Mutating a minibinder against RNA polymerase subunit sigma-24

A tryptophan near the end of the chain is the most distinctive residue of this largely helical site on RNA polymerase subunit sigma-24 from Alteromonadaceae. All structures and binding changes here are computed, and none has been checked by measurement.

Target sequence: MFRQYRQTGDTAALSALYDQHSNNLYYYLLVMSDPITAADVTQKVWLKIIESCHDYQDKGRFQAWLFTIGHRMLIDEFRANKRWQADTDPDTLGAPLLTNIDTSDFHQLLKQLPFAQREAFSLQQEGFSLQDIATICSVPVETVKTRLRYARNTLRKHWKES

Starting binder, 77 residues: MRRRRRASREELLQDAEIAAAIYFVLKYEDDLPDLEEALREFLARFRREFEEIGLDLDRAREFVRRVYRRFLRDLRE

Predicted starting complex, target first:
Amino acid sequence: MFRQYRQTGDTAALSALYDQHSNNLYYYLLVMSDPITAADVTQKVWLKIIESCHDYQDKGRFQAWLFTIGHRMLIDEFRANKRWQADTDPDTLGAPLLTNIDTSDFHQLLKQLPFAQREAFSLQQEGFSLQDIATICSVPVETVKTRLRYARNTLRKHWKES
Amino acid sequence: MRRRRRASREELLQDAEIAAAIYFVLKYEDDLPDLEEALREFLARFRREFEEIGLDLDRAREFVRRVYRRFLRDLRE
């Protein structure tokens, strides 16, 4: 579908990709930030896709490419915002509470994860492989494995303390 | 204390997926049960939440199978 858009400029193909992927991207960005930032970055990502479709290497991993752009733009947005202090763990800003389902204990635990752990865990739930997460986050696969192990341990620790 | 804004159906589904993933982490640490045991325990815990978002039992089973397979994949890799 994205290959079809690249080759023909078919806006129906682009619209189908948006409908297929935009909600998953928005949700990831929401978990990592807030509704205003998530909406803004989502729109910027799709504008970037339109402008930069020739840069995609056509490896059949459009969703991973999409999230790589989203991740980069989120970090840039945080750096432009006074809340980002250029250290490697911005979780002191906190993610917004997910208030839509009465599962608040689990969403509180997710909110308490340090940024790198929350990011890796959330991308895993989007269905990404360890290699895709490594690509999205620009870290080695072994770092992703460590972050996911720490995320599980942090979730267990905070659950026992709560 | 009720939420002030109603979530879209997609947001509710994604919230349920995160809750399921955290539940598996908390419930099953390093020992992964068989799929049918995981299904039974998860549905007993979250049946009401699934009913609130309009998932029937068959769709809830498929939802849990999807989350379980992601968890299993990560344990193998």
């Amino acid at each position: 579908m994205f290959r079809q858009y690249r080759q023909t400029g078919d806006t129906a193909a682009l619209s189908a990709l948006y409908d297929q992927h935009s909600n998953n991207l928005y949700y990831y960005l929401l978990v990592m930030s807030d509704p205003i930032t998530a909406a803004d970055v989502t729109q910027k990502v799709w504008l970037k896709i339109i402008e930069s479709c020739h840069d995609y290497q056509d490896k059949g991993r459009f969703q991973a490419w999409l999230f790589t752009i989203g991740h980069r733009m989120l970090i840039d947005e945080f750096r432009a915002n006074k809340r980002w202090q250029a250290d490697t763990d911005p979780d002191t800003l906190g993610a917004p509470l997910l208030t839509n389902i009465d599962t608040s204990d689990f969403h509180q635990l997710l909110k308490q994860l340090p940024f790198a752990q929350r990011e890796a865990f959330s991308l895993q739930q989007e269905g990404f492989s360890l290699q895709d997460i490594a690509t999205i986050c620009s870290v080695p696969v072994e770092t992703v494995k460590t972050r996911l192990r720490y995320a599980r341990n942090t979730l267990r620790k905070h659950w026992k303390e709560s | 204390m009720r939420r002030r804004r109603r979530a879209s159906r997609e947001e509710l589904l994604q919230d349920a997926e995160i809750a399921a993933a955290i539940y598996f982490v908390l419930k099953y640490e390093d020992d992964l049960p068989d799929l049918e045991e995981a299904l039974r325990e998860f549905l007993a815990r979250f049946r009401r939440e699934f009913e609130e978002i309009g998932l029937d039992l068959d769709r809830a089973r498929e939802f849990v199978r999807r989350v379980y397979r992601r968890f299993l994949r990560d344990l193998r890799e």

The binder lays helix 1 across target F106, L110, F121, L155 and W159. Helix 2 meets target I101 and F106, and helix 3 reaches target Q124 and Q125. Each step mutates the best design so far and is compared with it.

Step 1. V to Q at position 25, in helix 1. The valine rests against target F121, R152, L155 and R156, with a backbone hydrogen bond to R156. Predicted binding outlook: likely negative, so valine stays. The mutant has no reliable placement on the target. A polar amide probably suits this pocket of rings and hydrocarbon chains poorly.

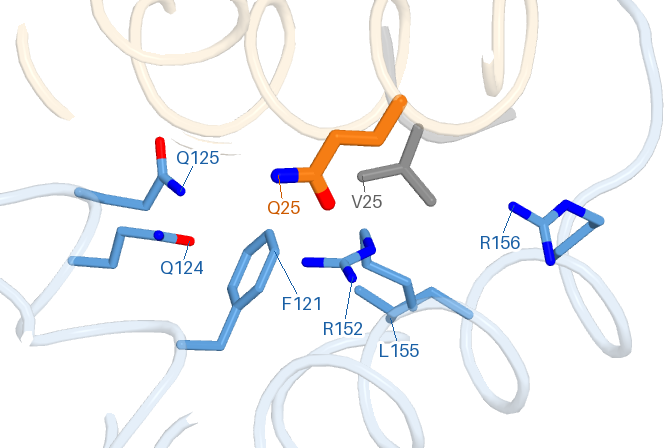
V to Q at position 25 near target F121, R152 and R156, with the old side chain gray, the new one orange and target residues blue. Dashes in these pictures mark polar contacts in a single prediction; the text follows the consensus of the predictions, so the two can differ.

Step 2. I to F at position 18, in helix 1, where isoleucine touches target Y27, H107, L110 and Q125. Judged against the best design so far, the mutation confers about the same predicted binding and is not kept. The ring trades target H107 for F121 and S122, suggesting room for bulk but no net reward.

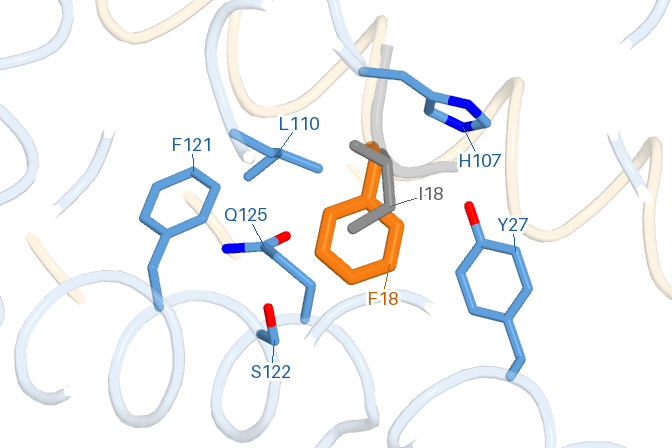
I to F at position 18, among target Y27, H107, L110 and F121.

Step 3. R to M at position 3 and D to Q at position 74. Binder R3, in a loop, has no lasting contact, while D74 in helix 3 hydrogen-bonds to target Q124. Owing to the pair, the complex is predicted to weaken, and both are dropped. No dependable bound structure emerges to show which is responsible.

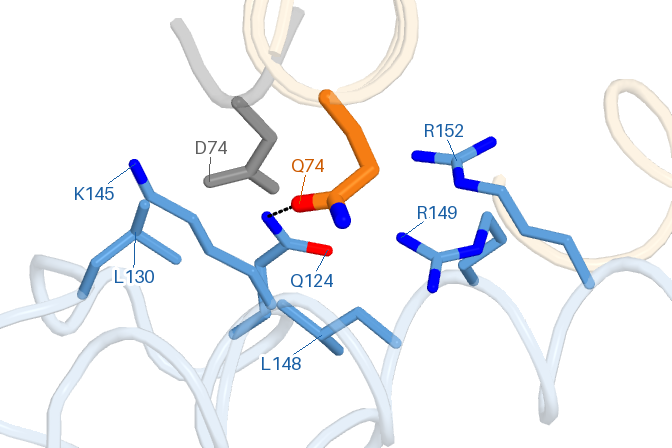
D to Q at position 74, near target Q124, K145 and R152.

Step 4. K to M at position 27 and D to G at position 74. The helix 1 lysine has no steady partner, and the aspartate bonds to target Q124. Predicted binding outlook: likely positive, and both carry forward. Binder M27 stays off the interface, while G74 only grazes target Q124 and R152. The old hydrogen bond appears dispensable, but the contacts do not explain the gain.

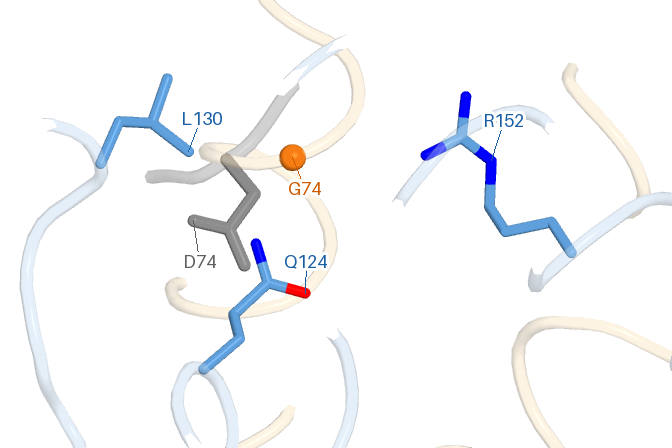
D to G at position 74, with target Q124, L130 and R152.

Step 5. I to L at position 22 and L to I at position 26, both in helix 1. Binder I22 sits against target F106 and F121, and binder L26 against target F106, R156 and W159. Against the best design so far, the swap confers greatly diminished predicted binding and is discarded. The mutant cannot be placed with confidence. Since size and hydrophobicity are conserved, branching probably matters at one or both positions.

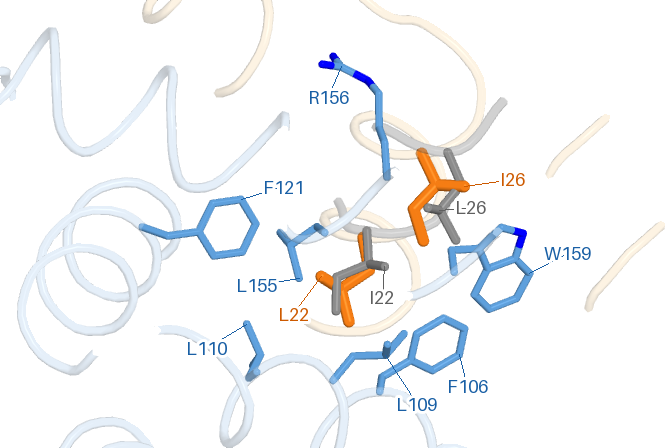
I to L at position 22 and L to I at position 26, with target F106, F121 and W159.

Step 6. F to L at position 71, in helix 3, where the ring just brushes target R152. Owing to this mutation, the modelled complex strengthens, and leucine is kept. It lightly meets target F121, Q124 and Q125, and binder D30 gains a salt bridge to target R152. The smaller side chain may let that arginine settle toward the aspartate.

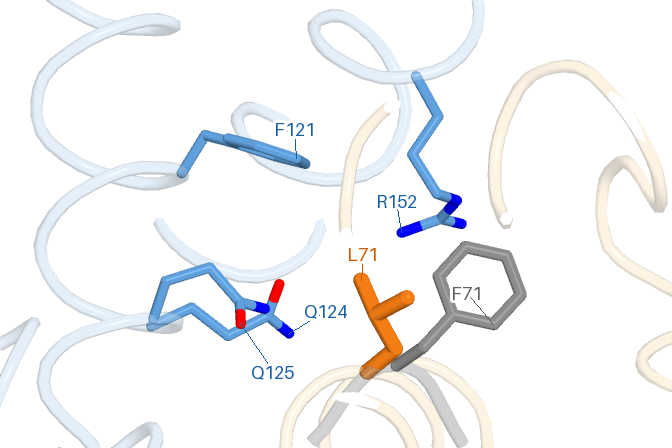
F to L at position 71, beside target F121, Q124, Q125 and R152.

Step 7. A to N at position 21, in helix 1. The methyl group nestles against target F121 and Q125. Predicted binding outlook: likely strongly negative, so alanine remains. No trustworthy pose is found. Asparagine may bring polar atoms into a close fit where they lack good partners.

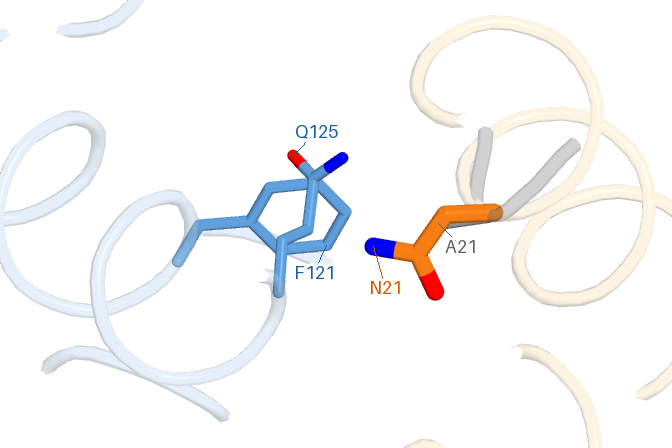
A to N at position 21, facing target F121 and Q125.

Step 8. Q to K at position 14, in helix 1. The glutamine lies on target Y27 and hydrogen-bonds to target N24 and E126. Judged against the best design so far, lysine confers improved predicted binding and carries forward. It keeps the first two contacts and forms a salt bridge with target E126, while binder I22 gains contact with target L155. The charge pairing is the likely benefit.

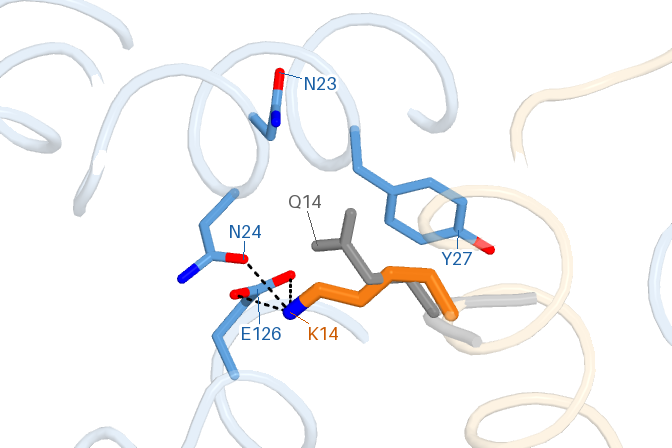
Q to K at position 14, with target N24, Y27 and E126.

Step 9. I to T at position 22, which contacts target F106, L110, F121 and L155. Owing to this mutation, the complex is predicted to weaken sharply, and isoleucine stays. Threonine hydrogen-bonds to target Q125 but loses L110 and L155, and binder I18, A21 and V25 also lose packing. The polar bond apparently cannot repay the lost hydrophobic fit.

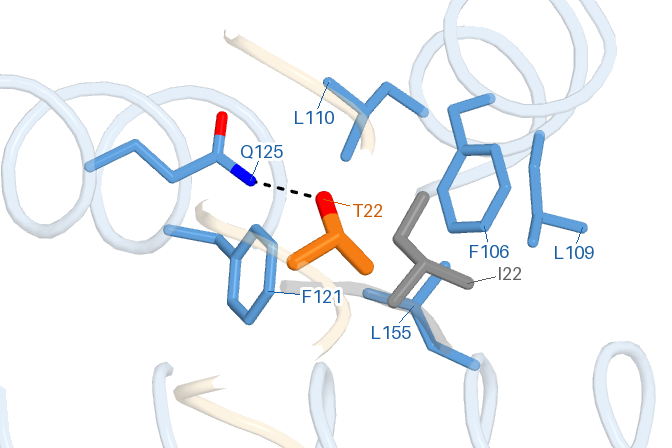
I to T at position 22, among target F106, L110, F121, Q125 and L155.

Step 10. K to R at position 14 and D to G at position 31. The lysine engages target N24, Y27 and E126, while the loop aspartate has no persistent contact. Predicted binding outlook: likely negative, and neither is kept. Arginine retains the lysine's partners, but binder D30 loses its salt bridges to target R152 and R156. Binder E29 exchanges a backbone hydrogen bond to target R156 for a salt bridge to target K160. Glycine may unsettle this loop, though its effect is not isolated.

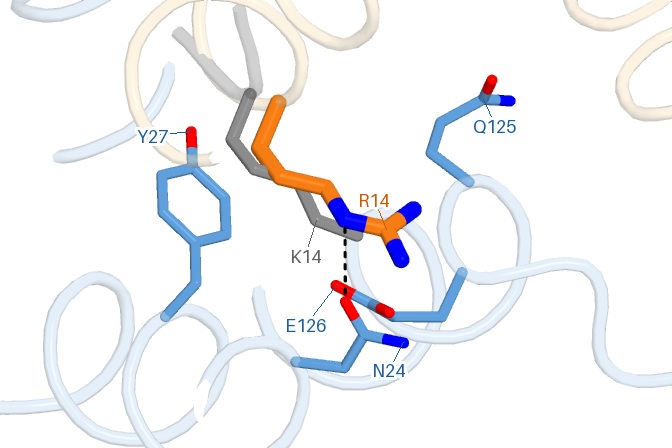
K to R at position 14, near target N24, Y27 and E126.

Step 11. L to A at position 71, where leucine skims target F121, Q124 and Q125. Relative to the best design so far, alanine confers much poorer predicted binding and is dropped. It makes no steady contact, the binder shifts, and its E77 leaves target L130. Despite its light touch, leucine may act as a spacer that positions helix 3.

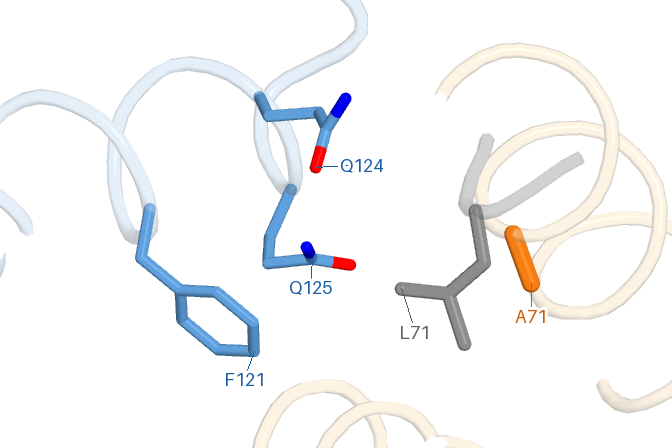
L to A at position 71, with target F121, Q124 and Q125.

Step 12. I to M at position 22 and Y to D at position 23. The isoleucine sits among target F106, L110, F121 and L155, and the neighbouring tyrosine leans on target F106. Owing to the pair, the computed complex weakens greatly, and both are discarded. The bound arrangement is uncertain. A flexible methionine, a charge beside target F106, or both could be the cause.

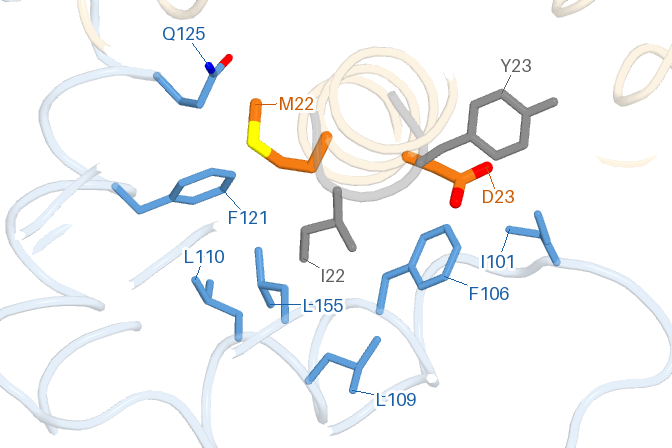
I to M at position 22 and Y to D at position 23, overlaid on the earlier design's pose near target F106 and F121.

Step 13. D to E at position 15 and A to F at position 21, both in helix 1. The aspartate hydrogen-bonds to target Y27, and the alanine meets target F121 and Q125. Predicted binding outlook: likely negative, so neither carries forward. Glutamate touches target Y27 without the hydrogen bond. The new ring adds target Q124, but binder I18, I22 and V25 lose packing. The lost bond may matter, or the ring may prop the helix away.

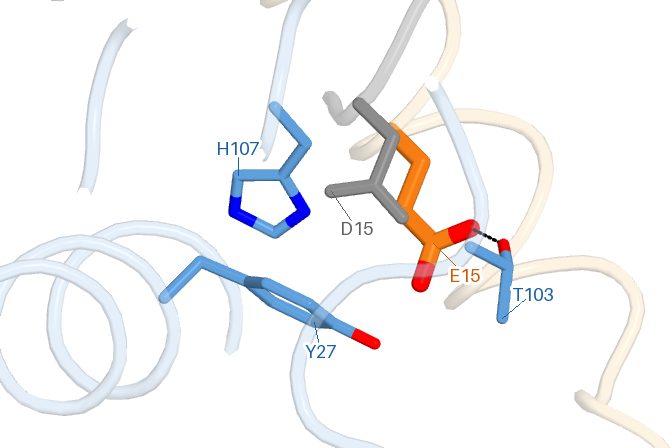
D to E at position 15, beside target Y27, T103 and H107.

Step 14. V to R at position 25 and L to N at position 71. The valine contacts target F121, R152 and R156, and the leucine brushes target F121, Q124 and Q125. Judged against the best design so far, the pair confers far weaker predicted binding and is dropped. No convincing pose results. Either loss of a hydrophobic side chain could contribute, as could repulsion from the target arginines.

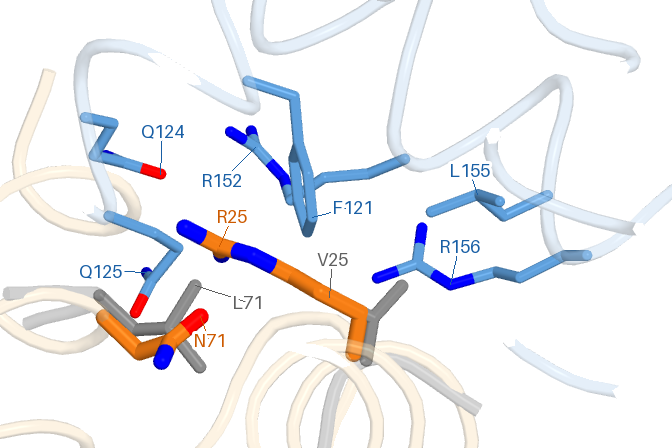
V to R at position 25 and L to N at position 71, overlaid on the earlier design's pose near target F121, R152 and R156.

Step 15. I to F at position 22 and R to D at position 70. The isoleucine fits among target F106, L110, F121 and L155. The helix 3 arginine hydrogen-bonds to the backbone of target Q125 and touches target G127. Owing to these mutations, the complex is expected to weaken severely, and neither is kept. The new contacts cannot be modelled reliably. The ring may crowd its pocket, and aspartate cannot donate the arginine's hydrogen bond.

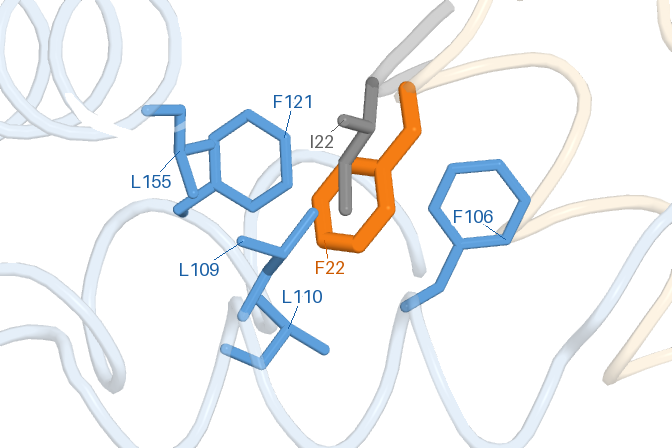
I to F at position 22, among target F106, L110, F121 and L155.

Step 16. A to R at position 44 and V to A at position 67. The helix 2 alanine has no regular contact, and the helix 3 valine scarcely reaches target Q125. Predicted binding outlook: likely positive, and both are kept. Binder R44 remains off the interface, A67 makes a backbone hydrogen bond to target Q125, and binder F46 gains contact with target F106. A smaller side chain may let helix 3 approach more closely, but neither mutation is tested alone.

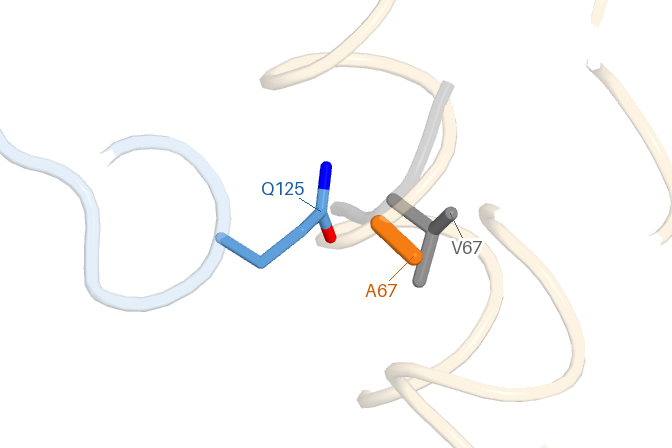
V to A at position 67, next to target Q125.

The overall best design comes from step 16 and is predicted to bind far better than the start. Its new residues are K14, M27, R44, A67, L71 and G74.

Final sequence: MRRRRRASREELLKDAEIAAAIYFVLMYEDDLPDLEEALREFLRRFRREFEEIGLDLDRAREFVRRAYRRLLRGLRE

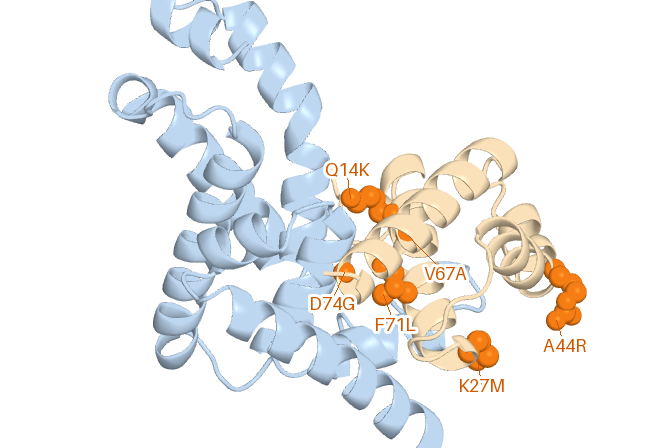
The whole final complex, with the target pale blue, the binder pale orange and side chains that differ from the start as orange spheres.

The predictions favor a binder whose helix 1 lays a closely fitted hydrophobic face over target F106, L110, F121, L155 and W159. That means a small alanine at position 21, isoleucine at 22 and valine at 25, supported by binder Y23 and L26, which are changed only alongside position 22. Position 18 accepts either isoleucine or phenylalanine.

Around this core, the predictions favor complementary polar groups: lysine at 14 for target E126, aspartate at 15 for target Y27, and aspartate at 30 for target R152 and R156. On helix 3, leucine at 71 outperforms both phenylalanine and alanine. The best design also has arginine at 70 and small residues at 67 and 74, though the evidence for these comes from paired mutations.

The predictions argue against polar residues at binder positions 21, 22 and 25. More tentatively, they disfavor added bulk or altered branching in the middle of that face, and glycine beside binder D30.